Replacements in a nanobody modelled against a Streptomyces major tail protein

The target was the major tail protein from Streptomyces, possibly a single domain of it. The site consisted mostly of loops and was rich in acidic residues.

Target sequence: MATETHAFVDWTSRDSDQRATGAMDGRTVTVRGPLRETDLNEEYTGFGTSSFDPSLPTSDAIELKSKPENPEFTVDFGAEVHDAVFYLGSLGSILTLPVDTVATKLSGDQDFTVENNNVVVGVAKNATATAPSDSNGSVRISRPTPFRSITFNLKPNAAIEEDGVMLQIGG

Starting nanobody (VHH, 117 residues): EVQLVESGGGLVQPGGSLRLSCAASGGTRFYSWSGWFRQAPGKEREFVAAIRKYSRLTAYADSVKGRFTISADNSKNTAYLQMNSLKPEDTAVYYCAKAQLGVWLDWGQGTLVTVSS

In silico complex, binder last:
Amino acid sequence: MATETHAFVDWTSRDSDQRATGAMDGRTVTVRGPLRETDLNEEYTGFGTSSFDPSLPTSDAIELKSKPENPEFTVDFGAEVHDAVFYLGSLGSILTLPVDTVATKLSGDQDFTVENNNVVVGVAKNATATAPSDSNGSVRISRPTPFRSITFNLKPNAAIEEDGVMLQIGG
Amino acid sequence: EVQLVESGGGLVQPGGSLRLSCAASGGTRFYSWSGWFRQAPGKEREFVAAIRKYSRLTAYADSVKGRFTISADNSKNTAYLQMNSLKPEDTAVYYCAKAQLGVWLDWGQGTLVTVSS
């Protein structure tokens, strides 16, 4: 077996429209919640830019359905962790973590922000002759005590029916 | 290599209609927007319309509002431009484009629309 350690989850399966599975540091990581049918190998070149520190492989991510109903997602890290990093691509949405959670911006566009310690805010933008980009960035997620899982809710930051948000997770 | 291919161009009389299609092939790439641009002879390429993936959020140039409608079929990775009430000044090569990261990243080779009597 290779002894290679990945800085990010290696997404290995999109099990259903509600669940994806990957691996990190020999542990099984799962995400539950509404997912797009995006191929795990679909390229998002934004991950390779300086909006992410470190920059990421441009594939191997999952796409979340952000809806006005503010659906809940659950990440299970497969073991207790002290913190985690969420890498969020094309965030035109508001991601809300539990109230006892601190999200710290590590990288991202000027309009990728954190409010009230636990709310990660991206901006959905209208097209022009210059193609606008929704927000890109990364946050470290910390809680007062070690945690095996975390929930969050995700809804568009605009009057739109749905936003697709690319997610990669690191530690 | 992703390739964008337009179709549906042609000759039409003033007041007529055409529907343009833009299909992507040759790879998979996430795009946040699909759009249409046009270029008349001797003029700079200009924005016509755009639609955001997974939503009904659209944008149009003032010159086409009310006459043109952009749409998308995400399951077929295809964008459409319905052009109604065409005028001679709509004569141009129409290009589809798809955007990622604030950049119109991939472009088609264009389809000619001619509006004349």

Both chains were numbered sequentially, without an antibody numbering scheme. The site spanned three target stretches, R36 to G46, A124 to N136 and A159 to M166, together with E63 and S90. All structures and effects described here were computed, and no binding was measured. Each candidate was made from, and compared with, the best design up to that point, called the working design.

(1) G102I, in CDR3, was predicted to diminish binding. The glycine had only grazed the target loop from T130 to S133. The candidate had no reliable pose, so its contacts were unknown, but a branched side chain may have crowded that loop or restricted a backbone that needed glycine's freedom.

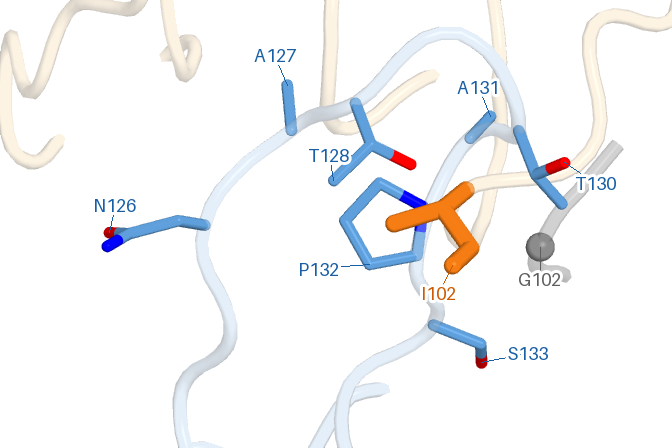
G102I laid onto the earlier design's pose near target T130 to S133, with the old side chain gray, the new one orange and target residues blue. Here and below, any dashes link polar atoms that lie close in one sampled model; the text goes by what most predictions agree on, which may be fewer bonds.

(2) With Y54R+G102P, predicted binding was weaker. Y54, in CDR2, had rested against target R36 and E162, and G102 had lain beside target P132. Arginine may have been repelled by R36, and proline may have stiffened CDR3 unfavorably. The model did not settle on a pose, and the two effects could not be separated.

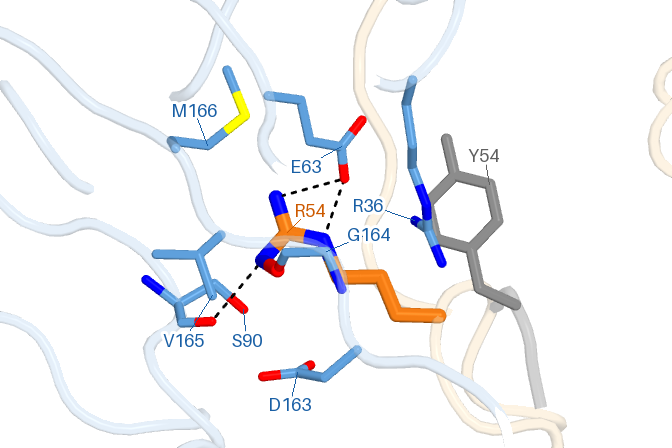
Y54R near target R36, E63 and D163.

(3) The W104H candidate was predicted to bind worse. This CDR3 tryptophan had formed a hydrogen bond to the backbone of target A129 and packed against A131. Histidine can also donate a hydrogen bond, but its smaller ring probably could not supply the same reach and nonpolar surface. No dependable pose emerged.

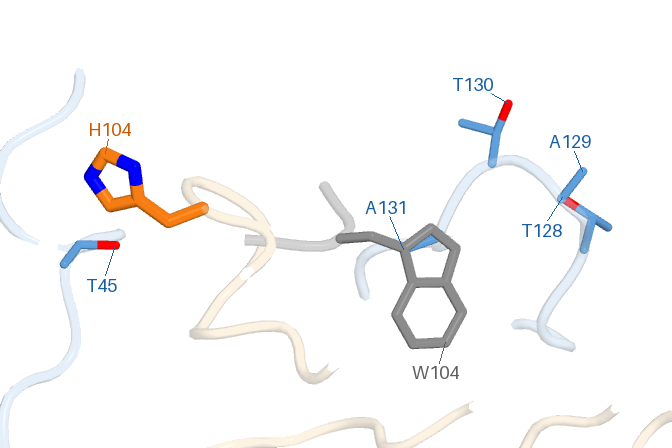
W104H laid onto the earlier design's pose, beside target A129 and A131.

(4) F30S+G102N was predicted to diminish binding. F30, in CDR1, had packed among target E42, Y44, E63, S90 and M166, with backbone hydrogen bonds to E42 and E43. Serine would have left most of that space empty, while asparagine added bulk at the lightly touching position 102. Either could have mattered, and the candidate's placement was uncertain.

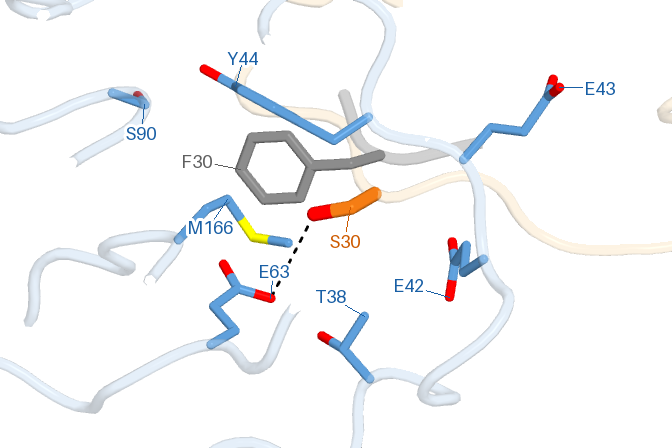
F30S among target E42, Y44, E63, S90 and M166.

(5) Predicted binding was weaker with W104T, and no trustworthy pose was obtained. Threonine was probably too short to reproduce the tryptophan's hydrogen bond to target A129 or its cover over A131. Together with the histidine result, this suggested a need for the large indole ring.

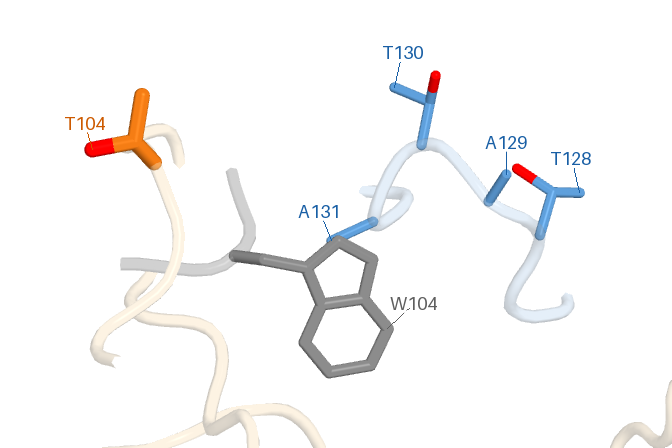
W104T laid onto the earlier design's pose, near target T128 to A131.

(6) A50G, in CDR2, was predicted to diminish binding and left the pose unresolved. The alanine had made only glancing contact with target A127, which hardly explained the result. Its methyl group may have helped support the nanobody's own structure.

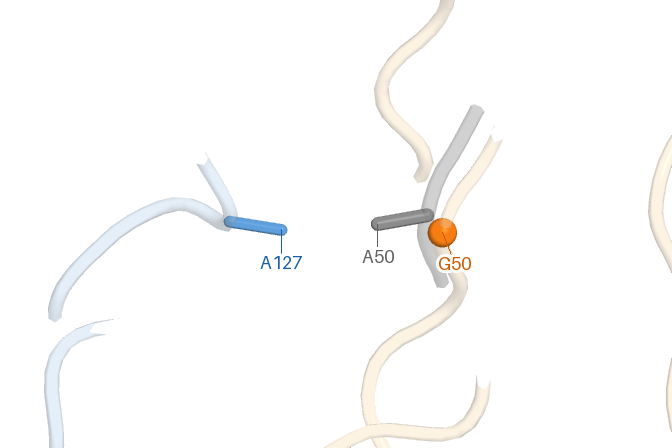
A50G beside target A127.

(7) The nanobody carrying Y54N was predicted to bind worse. Tyrosine had offered a broad, flat surface to the long side chains of target R36 and E162. The short, polar asparagine presumably could not replace that packing, although no firm pose was available to confirm it.

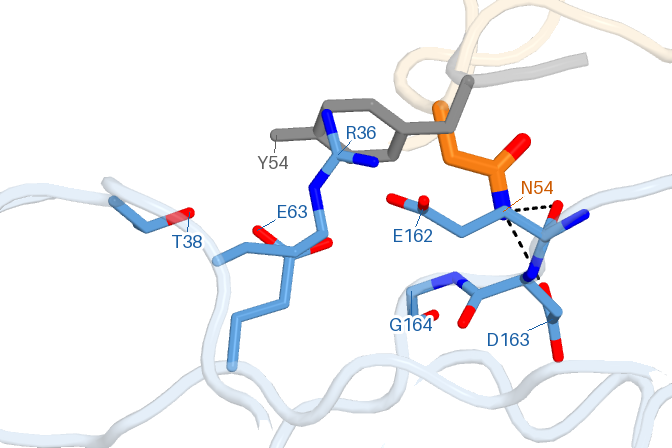
Y54N near target R36, E162 and D163.

(8) L101Y+G102Y gave weaker predicted binding. L101 had packed on target T45 and G46, a short helical segment, and G102 had skirted the loop around P132. Two adjacent aromatic rings may have been too bulky for this part of CDR3, but the model could not place the candidate with confidence.

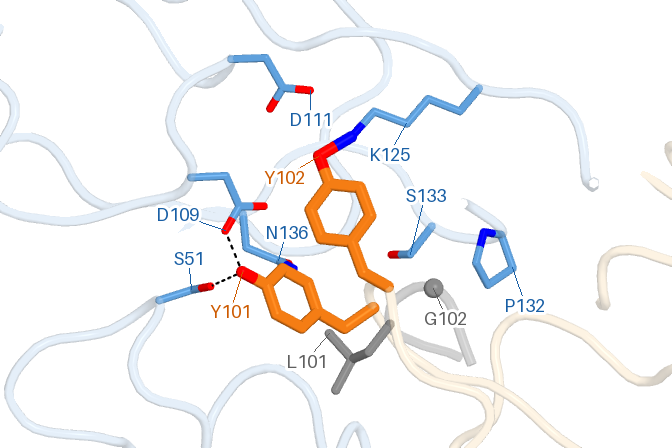
L101Y+G102Y near target S51, P132, S133 and N136.

(9) R52W+S55G, both in CDR2, was predicted to diminish binding. R52 had formed salt bridges with target D134 and D163, and both R52 and S55 had packed on I160. Tryptophan carries no charge to pair with the aspartates, and glycine has no side chain to pack. The pose was poorly defined.

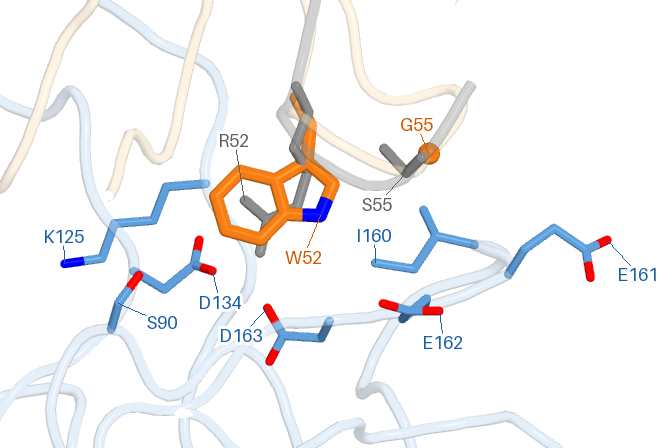
R52W+S55G near target D134, I160 and D163.

(10) S55G alone was predicted to boost binding, and this candidate became the working design. The serine's packing on target I160 gave way to slight contact with I160, E161 and E162, while the neighboring Y54 gained packing on target D163. Glycine may have let the CDR2 turn settle more closely against the acidic loop. The result also pointed to R52W as the harmful replacement in candidate 9.

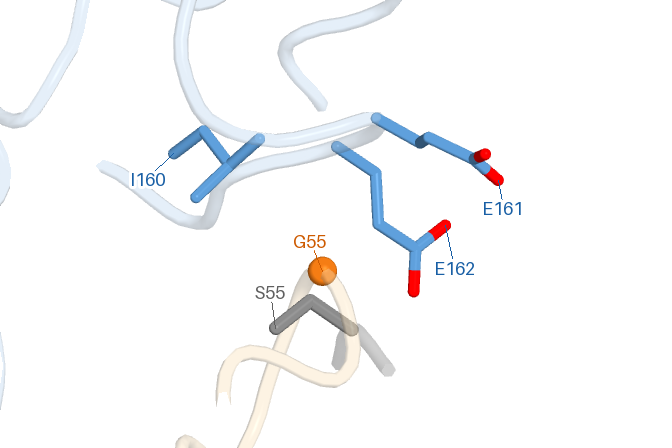
S55G beside target I160, E161 and E162.

(11) With R29E+R52I, predicted binding was much weaker. R29, in CDR1, had packed on and formed a salt bridge with target E43, and R52 had bridged D134 and D163. The pair removed two positive charges and added a negative one opposite an acidic surface. That was a plausible cause, though there was no reliable pose and neither replacement was tested alone.

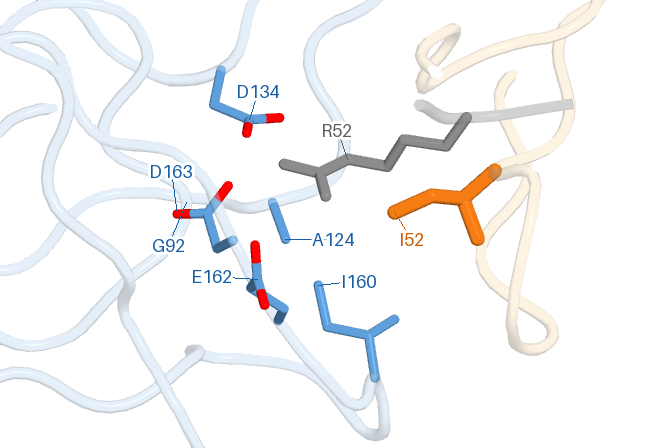
R52I near target D134, I160 and D163.

(12) L101Y was predicted to diminish binding. Leucine had packed on target Y44, T45 and G46. Tyrosine kept G46, reached T49 and N136, and formed hydrogen bonds to T49 and S51, while the salt bridge from nanobody K53 to target E42 disappeared. The new contacts thus brought no net benefit, perhaps because the larger ring had turned away from Y44 and T45.

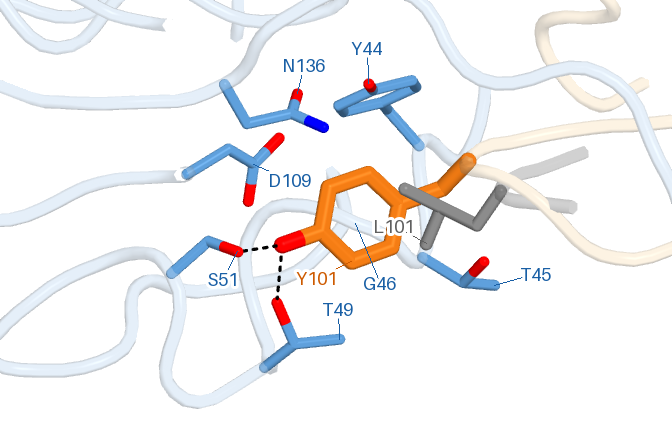
L101Y near target Y44, G46, T49, S51 and N136.

(13) The R52Y candidate was predicted to bind far worse and had no credible pose. Tyrosine could not replace the salt bridges to target D134 and D163. As a single replacement, it gave the clearest evidence that this acidic pair favored arginine, in line with the tryptophan and isoleucine candidates.

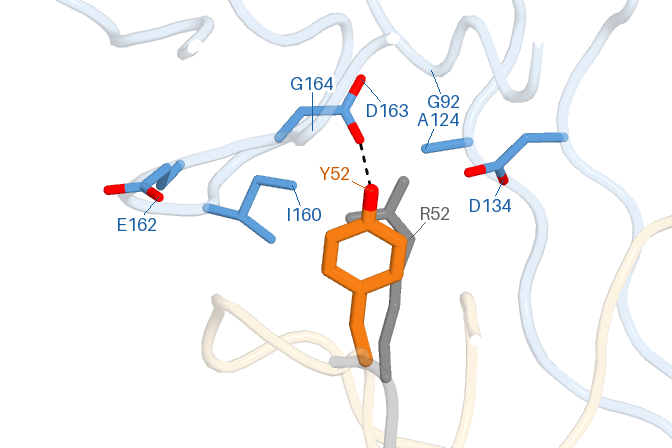
R52Y near target D134 and D163.

(14) L57G+A99S was predicted to diminish binding sharply. L57, in CDR2, had packed on target I160, whereas A99, in CDR3, had scarcely reached A131. Loss of the hydrophobic leucine contact seemed the likelier cause, but the pose was undetermined and an effect of the serine could not be excluded.

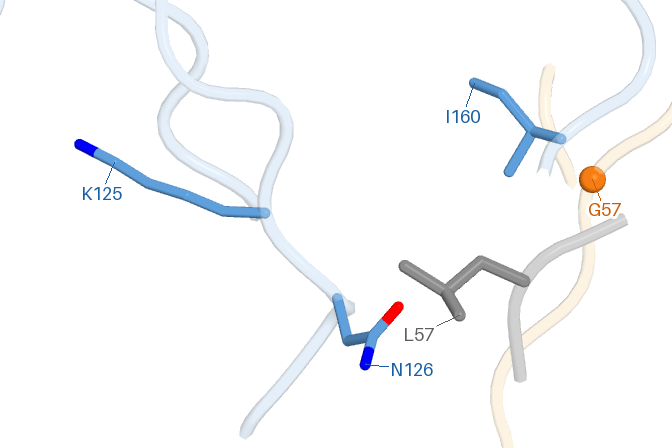
L57G near target K125, N126 and I160.

(15) Predicted binding was stronger with F30L+L101V, and both replacements were carried forward. F30 had packed on target E42, Y44, E63 and S90; L30 instead met T38, E43 and M166 and kept the backbone hydrogen bond to E43. V101 retained the leucine's packing on target Y44 and G46 but not T45. R52 gained a hydrogen bond to the backbone of target E162, while the K53 salt bridge to E42 and a backbone bond from G102 to A131 were lost. Smaller hydrophobic side chains may have eased the fit, though neither could be credited alone. The K53 bridge appeared dispensable.

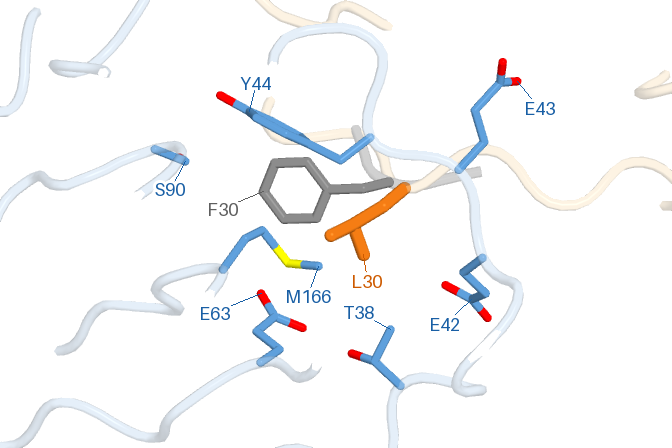
F30L among target T38, E43, Y44 and M166.

(16) R29S+V101I was predicted to bind far worse. Serine removed the charge that R29 had paired with target E43, and isoleucine added a carbon where valine had packed on Y44 and G46. With no stable pose, and with the similarly sized leucine previously accommodated at 101, the contacts did not establish a cause.

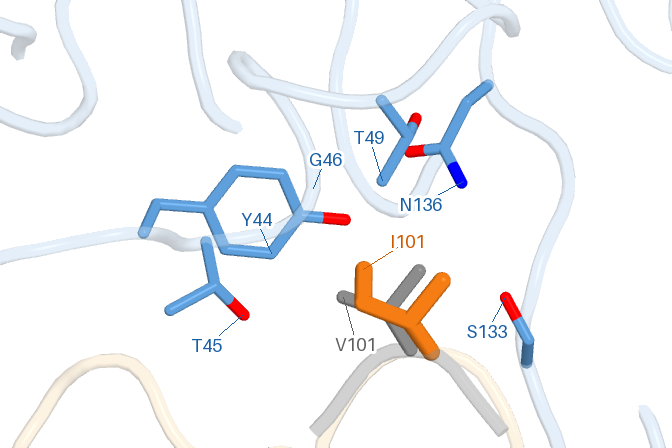
V101I near target Y44, T45 and G46.

(17) G55S+G102N made predicted binding much weaker. The restored serine packed on target I160 again, where glycine had only brushed E161 and E162. G102 had shared a backbone hydrogen bond with target P132; asparagine instead packed on P132 and S133 and bonded to the S133 backbone. Nanobody T28 gained contact with target E42, but R52 lost its bond to E162 and Y54 lost packing on E63 and D163. Both glycines probably helped the loops seat, consistent with the single replacements in candidates 1 and 10.

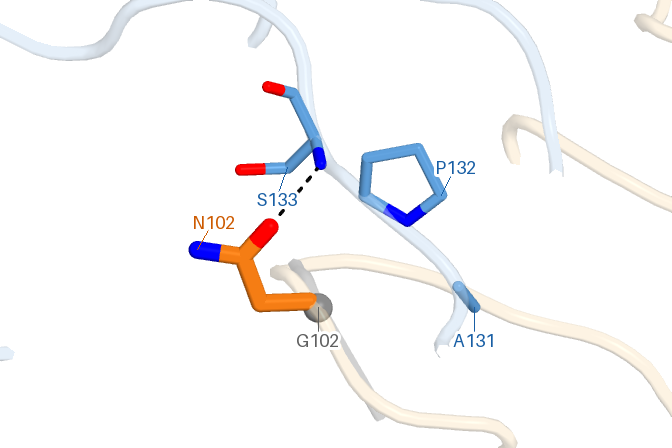
G102N beside target A131, P132 and S133.

(18) S32Q+Q100G was predicted to boost binding, and both replacements were retained. In CDR1, S32 had made no lasting target contact, whereas the longer glutamine formed a hydrogen bond to target S90. In CDR3, Q100 had packed on target Y44 and T45 and bonded to E43 and T45; glycine only grazed T45 and P132. L30 gained packing on target Y44, while R29 lost its packing and salt bridge with E43 and Y54 lost contact with E63. The new hydrogen bond, extra room near Y44, or both may have outweighed these losses.

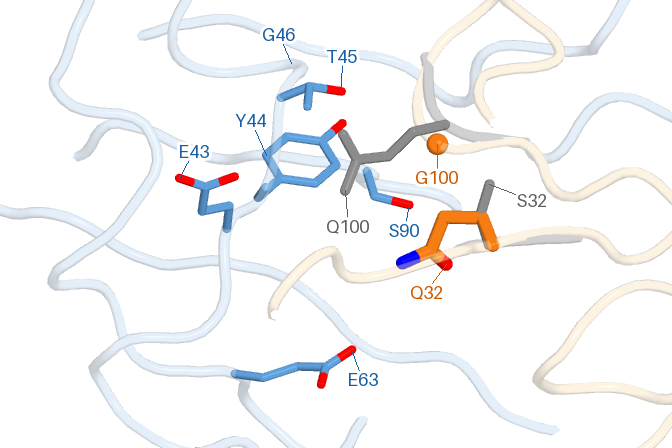
S32Q+Q100G near target E43, Y44, T45 and S90.

Candidate 18 was the best design overall and carried F30L+S32Q+S55G+Q100G+L101V. It was predicted to bind far better than the starting nanobody, although confidence in its modelled interface was only moderate.

Final sequence: EVQLVESGGGLVQPGGSLRLSCAASGGTRLYQWSGWFRQAPGKEREFVAAIRKYGRLTAYADSVKGRFTISADNSKNTAYLQMNSLKPEDTAVYYCAKAGVGVWLDWGQGTLVTVSS

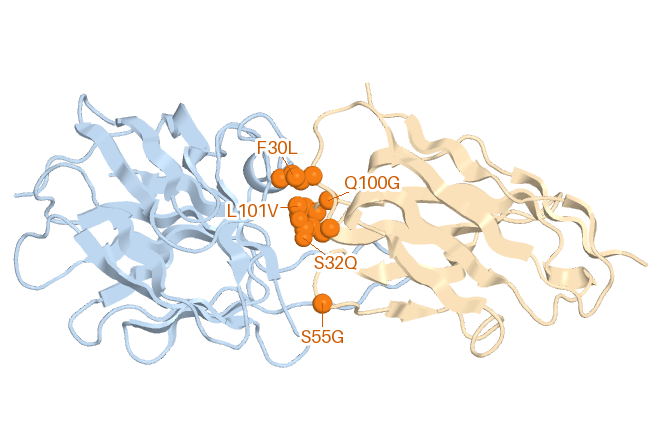
The final complex, with the target pale blue, the nanobody pale orange and the side chains that differ from the start as orange spheres.

For this target, the predictions favored arginine at nanobody position 52 against target D134 and D163, tyrosine at 54 against R36 and E162 to G164, and tryptophan at 104 against A129 and A131. Hydrophobic leucine at 57 covered target I160, and W33, F47 and A59, none of them varied, packed along target N126 to A129. Around target Y44, the preferred combination was modest hydrophobic side chains at 30 and 101 with glycine at 100, plus glutamine at 32 reaching S90, although these arrived in pairs. Glycine was favored at 55 and 102, and alanine over glycine at 50.

The predictions disfavored an uncharged residue at 52, smaller side chains at 54 or 104, tyrosine at 101 and added bulk at 102. Both candidates that replaced R29 were predicted to bind far worse, but each carried a second replacement, and the final design lacked its salt bridge. Additional hydrogen bonds did not by themselves ensure stronger predicted binding, and room for the loops to settle appeared to matter as well.